Client: A tryptophan on a target loop, lying against the binder's helix, stands out in this site. The target is an AB hydrolase-1 domain-containing protein from Phytohabitans suffuscus.

Target: MTLPNGRTLAYTDVGAPGGAPVLYFHGAPTSRLDLVPWDNELARMGLRVFSPDRPGYGRSTPLPGRRLEDWPADVAALADRLGLERFAVVGYSSGGPYAVACATMLPGRVAAAGVVAGVTDMTWAPPGRVSKSARPS

Starting minibinder, 70 residues: MRVTIYEYTAKKGVNPMPLILLAFEAVKDVAEDEEAAEEILDSESKGKVRSLSFTKNTEDYEIYVEILNL

Consultant: That is the target's W38. All structures and outcomes here are computed, with none measured experimentally. Each round mutates the reference, the best binder so far, and mutations carry forward only if they improve on it.

Client: T to V at position 9, K to L at 12 and E to V at 66 would impair recognition. True?

Consultant: True, predicted recognition is severely impaired, with no reliable pose. The original residues only graze the target, so their contacts don't explain it.

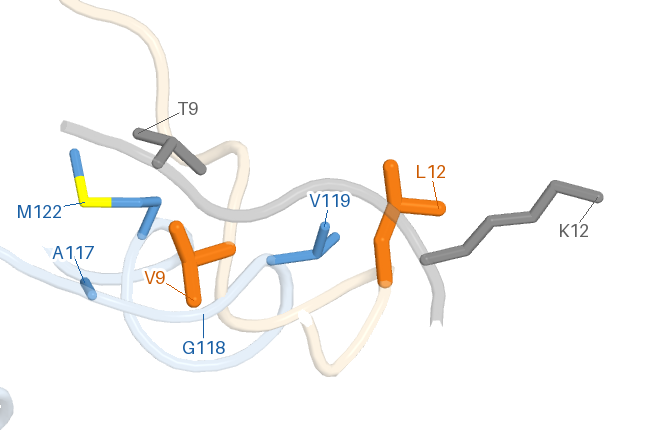
Binder mutations T9V and K12L overlaid on the reference pose near target A117, G118 and V119, with old side chains gray, new ones orange and target residues blue. Dashes in these pictures mark polar contacts in a single prediction; the text goes by what most predictions agree on, which may be fewer bonds.

Client: Where do M to K at position 1, F to Y at 24 and E to D at 25 land?

Consultant: Far below the reference, with no credible pose predicted. The binder's F24 projects from its helix into a hydrophobic pocket of target V22, Y24, L35, L42, L47, V49 and V90. An added hydroxyl may fit poorly there, though changing M1, which rests on target P107, could also matter.

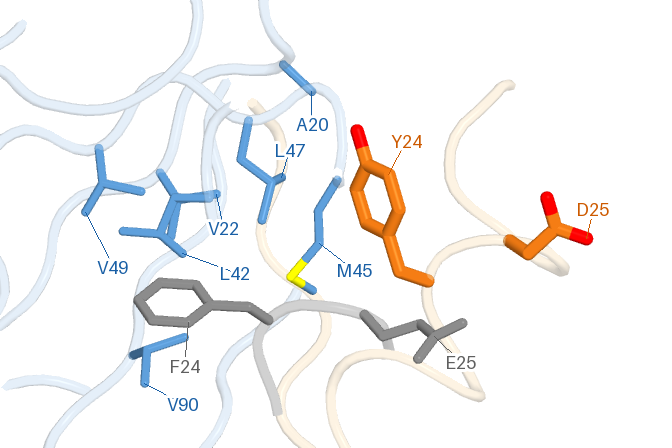
F24Y and E25D overlaid on the reference pose near target V22, L42 and M45.

Client: Could I to L at position 20 and L to Q at 70 cost some grip?

Consultant: No, the predicted grip stays about the same. Leucine keeps target Y92 and V116 and adds Y24 and W38, while glutamine keeps P107 but loses T104. Gains and losses may cancel.

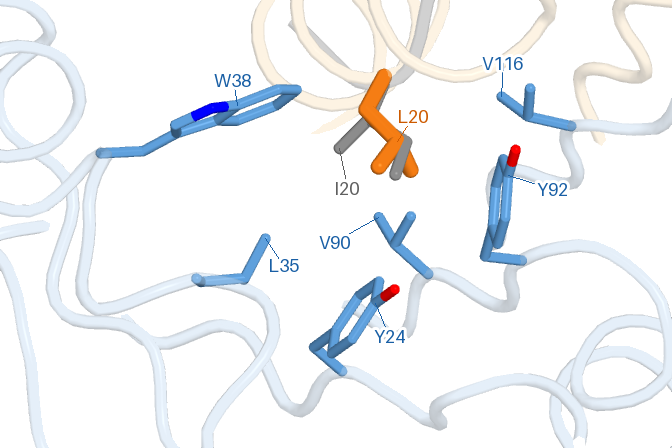
I20L beside target Y24, W38, Y92 and V116.

Client: Summarise the binding consequence of R to S at position 2 with F to E at 24.

Consultant: Greatly reduced predicted binding, and no dependable pose. The binder's R2 hardly meets the target, so burying a carboxylate in the hydrophobic pocket is the likelier problem.

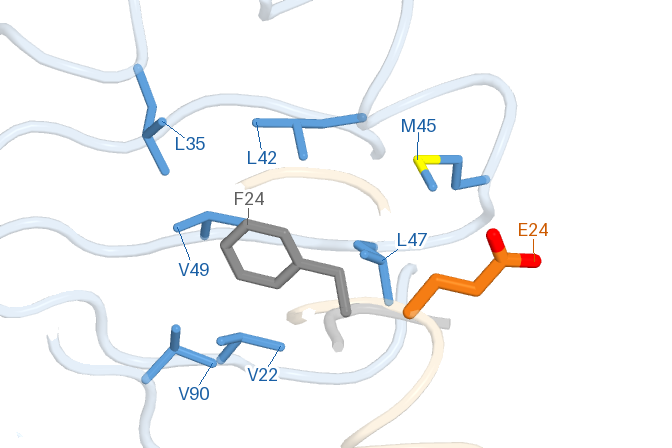
F24E among target V22, L42, L47 and V90.

Client: A to D at position 23 and Y to D at 64 would impair recognition. True?

Consultant: True, predicted recognition falls sharply, leaving the pose unresolved. The binder's A23 sits against target V90, probably a poor place for charge, whereas its Y64 only skims S131 and K132.

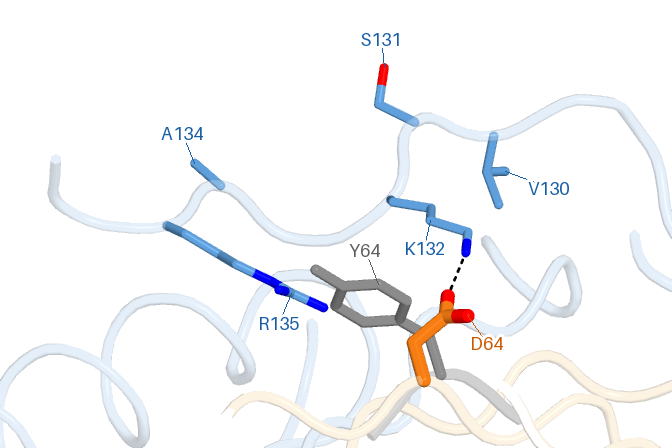
Y64D near target S131 and K132.

Client: Where do L to R at position 21, F to K at 24 and V to A at 30 land?

Consultant: Far below, without a convincing predicted pose. The original helix residues cover target W38, the pocket and A112, respectively. Adding charges and trimming valine plausibly spoils that nonpolar face.

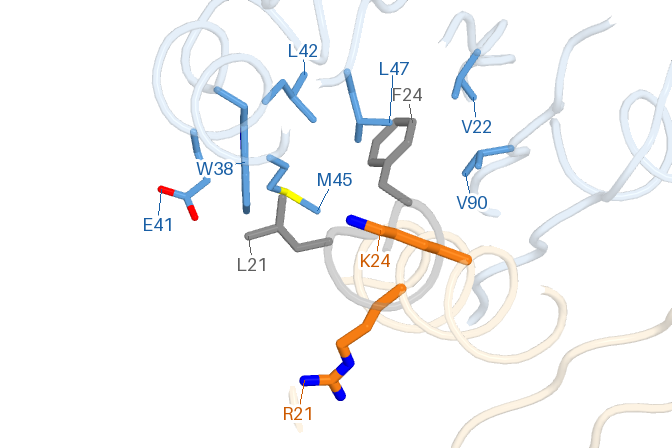
F24K and L21R overlaid on the reference pose near target W38, E41 and L42.

Client: Could T to H at position 55 and Y to N at 64 cost some grip?

Consultant: No, the modelled grip is essentially unchanged. Neither new residue holds a steady target contact, and the old ones offered little. The binder's Y64 seems dispensable.

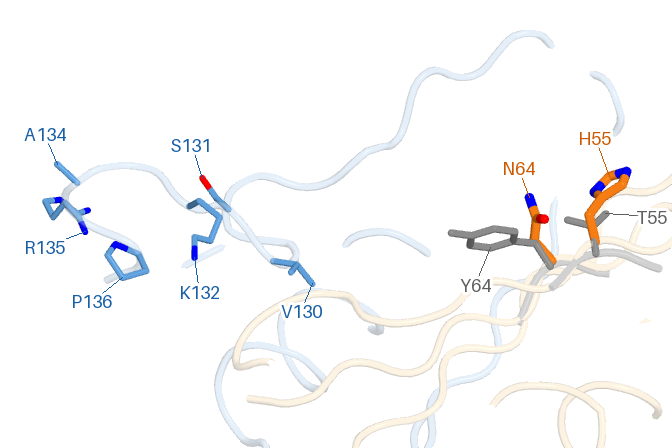
Y64N and T55H, with target S131 and K132.

Client: Summarise E to L at position 7, L to D at 19 and L to T at 70.

Consultant: Much weaker predicted binding, with no trustworthy pose. The binder's E7 is peripheral, but its L19 lies on target V116, where aspartate would likely bury a charge. Threonine may also weaken contact with target T104 and P107.

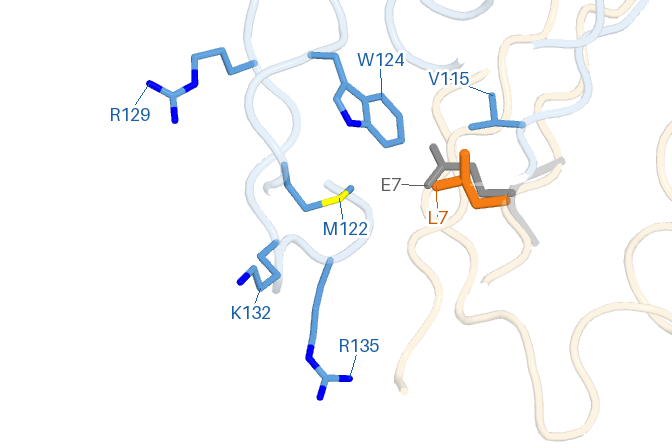
E7L near target V115, W124 and R129.

Client: Y to L at position 8, F to L at 24 and Y to D at 64 would impair recognition. True?

Consultant: True, predicted recognition is impaired. Position 8 keeps its backbone hydrogen bonds to target V115 and A117 but loses V116. In the pocket, leucine reaches only V22 and V90. A pose survives with aspartate at 64, pointing to position 23 as the earlier trouble.

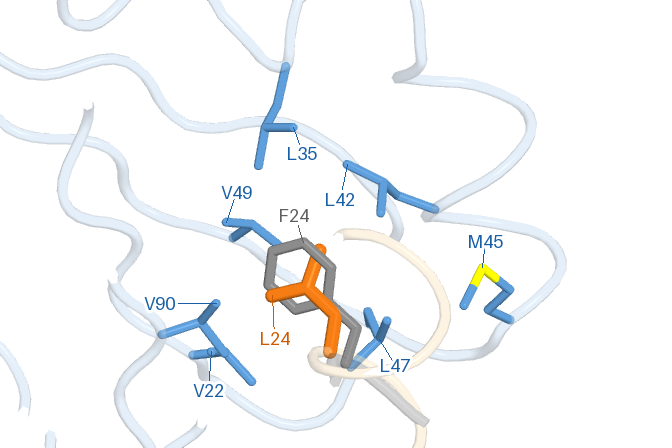
F24L among target V22, L42 and V90.

Client: Where do F to L at position 24 and L to F at 70 land?

Consultant: Below the reference in the prediction. Position 70 still meets target T104 and P107, while position 24 again retreats to V22 and V90. Leucine appears too small for the pocket.

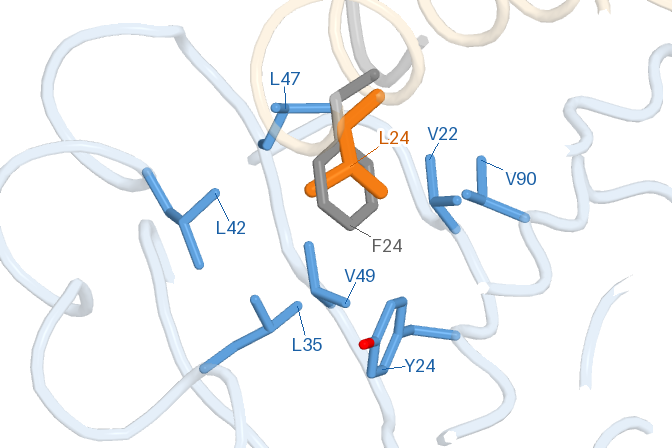
F24L with target V22, Y24, V49 and V90.

Client: Could Y to F at position 6 and E to R at 7 cost some grip?

Consultant: No, the predicted grip tightens, making this the reference. Position 6, on the binder's first strand, keeps its backbone bonds to target A113 and V115. Arginine now lies against target W124, a ring suited to its long, positively charged side chain. Either mutation could be responsible.

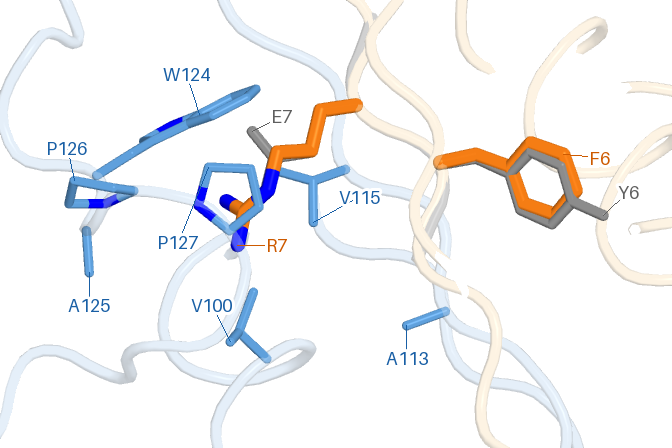
E7R and Y6F near target V115, W124 and P126.

Client: Summarise F to L at position 24 with L to V at 68.

Consultant: Sharply reduced predicted binding. Leucine touches target V22, V49 and V90 but misses the rest of the pocket. Valine gives up a faint contact with target T104.

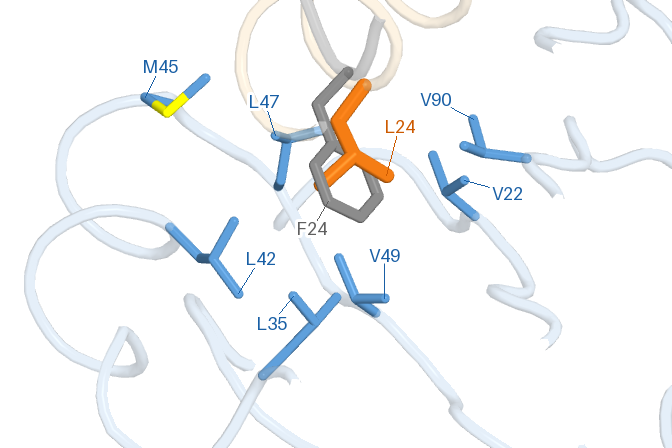
F24L amid target V22, V49 and V90.

Client: R to E at position 7 and E to V at 66 would impair recognition. True?

Consultant: True, and by a large predicted margin. Glutamate still contacts target W124 and adds V115, while valine only brushes W124. The binder's P16 and M17 lose contacts around target G118 and Y92. Arginine may suit the ring better, but valine at 66 also featured in the first round's decline.

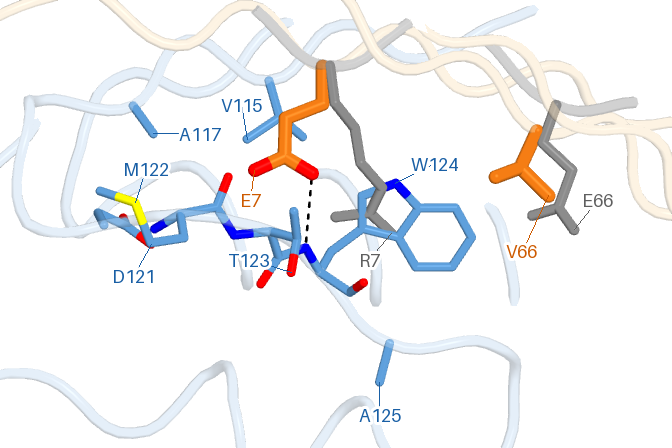
R7E and E66V near target V115 and W124.

Client: Where do Y to L at position 8 and F to Y at 24 land?

Consultant: Far below, with no reliable pose predicted. Leucine at 8 allows a pose in round nine, so suspicion falls on tyrosine's hydroxyl in the hydrophobic pocket.

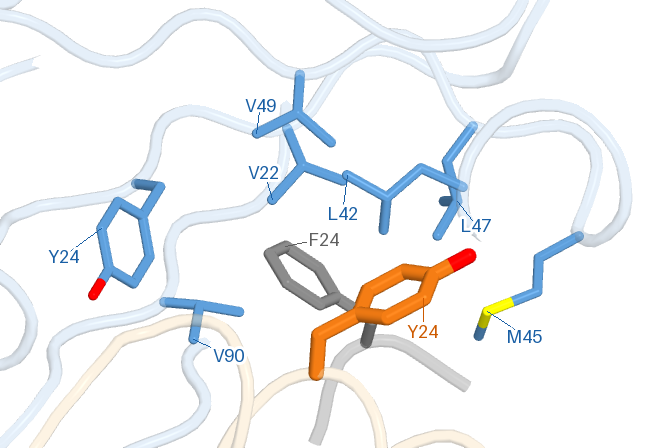
F24Y overlaid on the reference pose among target V22, L47 and V49.

Client: Could Y to M at position 8, A to P at 10 and F to L at 24 cost some grip?

Consultant: Yes, the predicted grip loosens, and the pose shifts. Methionine loses target V116, and leucine keeps only V22 and V90. Proline, which lacks an amide hydrogen, touches target A117 but forfeits alanine's backbone bonds to A117 and V119.

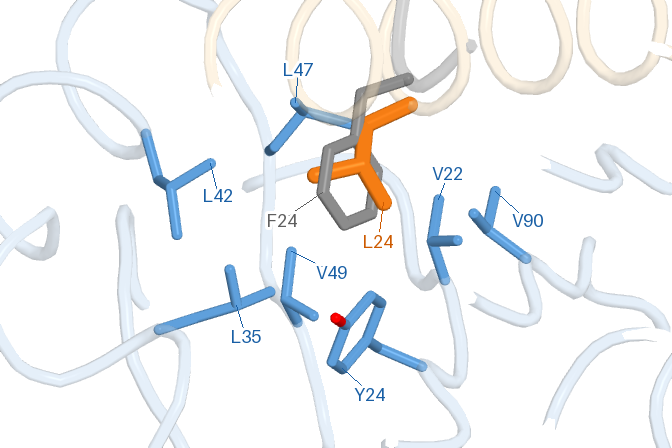
F24L beside target V22, L47 and V90.

Client: Summarise L to F at position 21, K to F at 28 and A to Y at 31.

Consultant: Enhanced predicted binding, so this becomes the reference. Along the helix, F21 keeps target W38 but drops E41, and F28 keeps A20 and L47 but drops M45 and G46. Where alanine had no steady contact, Y31 meets target A20, P21, R86 and F87 and forms a backbone hydrogen bond with R86. That added coverage plausibly helps, though no mutation is isolated.

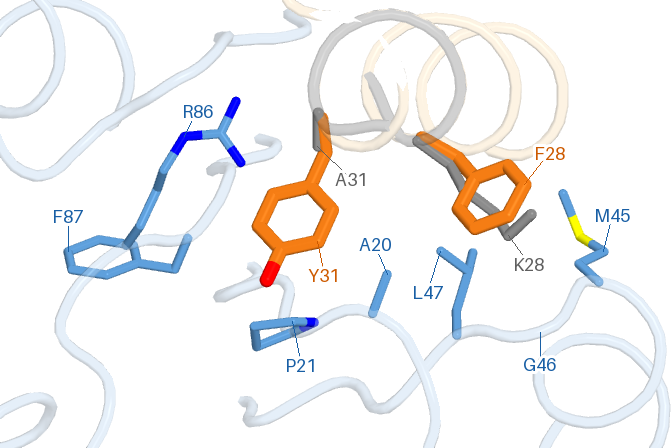
K28F and A31Y beside target A20, P21, L47, R86 and F87.

Client: R to H at position 2 and F to P at 54 would impair recognition. True?

Consultant: True, predicted recognition is impaired. Neither position steadily contacts the target before or after, though the binder's V3 loses target V110. Proline might disturb the binder's second strand.

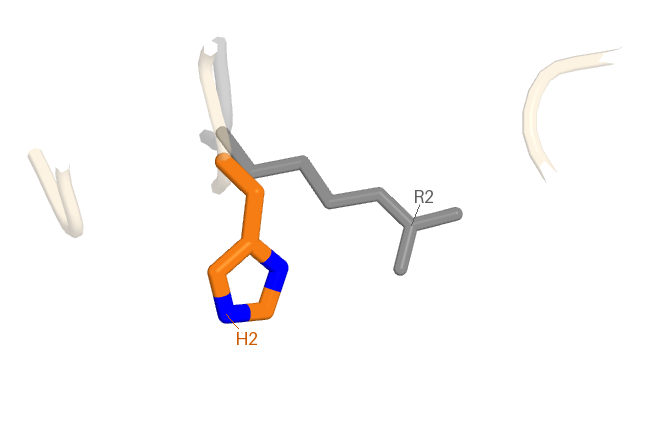
R2H, with no target residue close enough to draw.

Client: Where do Y to N at position 8, K to M at 11 and Y to W at 64 land?

Consultant: Far below, with no credible pose predicted. The binder's K11 and Y64 are marginal to the interface, while its Y8 covers target V116, which small, polar asparagine probably cannot replace.

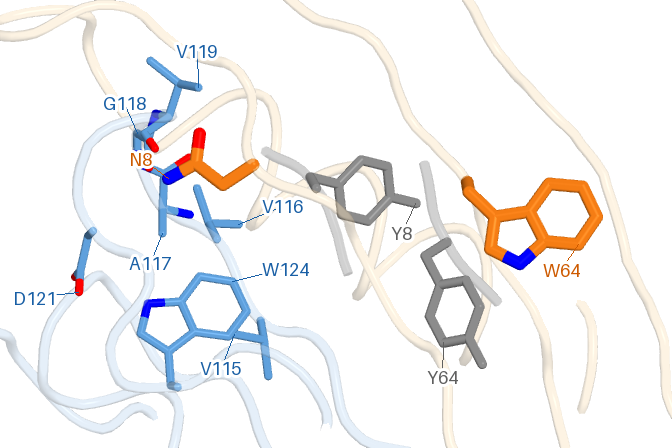
Y8N and Y64W overlaid on the reference pose near target V116, V119 and W124.

Client: Which design is best overall?

Consultant: The one from round sixteen, predicted to be far better than the start, with a confidently modelled interface. It carries F6, R7, F21, F28 and Y31.

Final sequence: MRVTIFRYTAKKGVNPMPLIFLAFEAVFDVYEDEEAAEEILDSESKGKVRSLSFTKNTEDYEIYVEILNL

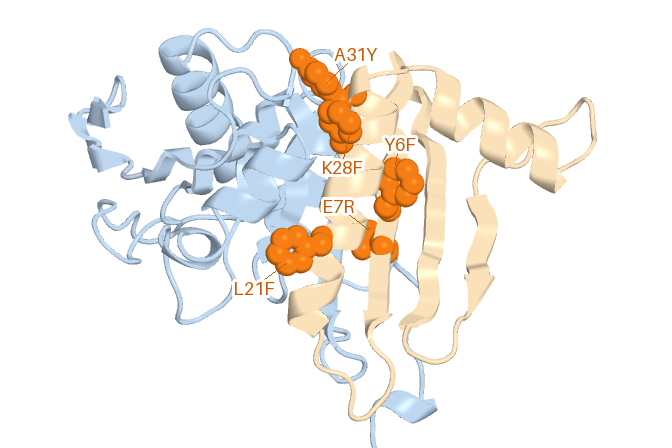
The final complex, with the target pale blue, the binder pale orange and changed side chains as orange spheres.

Client: What does this target want from a binder?

Consultant: The predictions favor a strand paired with the target's backbone from A113 to V119, through binder positions 4, 6, 8 and 10, with tyrosine at 8 covering V116. They favor phenylalanine at 6 together with arginine at 7, beside target W124.

On the helix, they favor phenylalanine at 24 filling the pocket, nonpolar residues at 19, 20 and 23, and aromatics together at 21, 28 and 31. The binder's V27 and its E34 salt bridge to target R86 also contribute contacts, but are never varied.

They argue against charge on the helix's buried face, leucine or tyrosine at 24, proline in the strands and valine at 66. Since mutations always come in groups, each single-position preference remains an inference.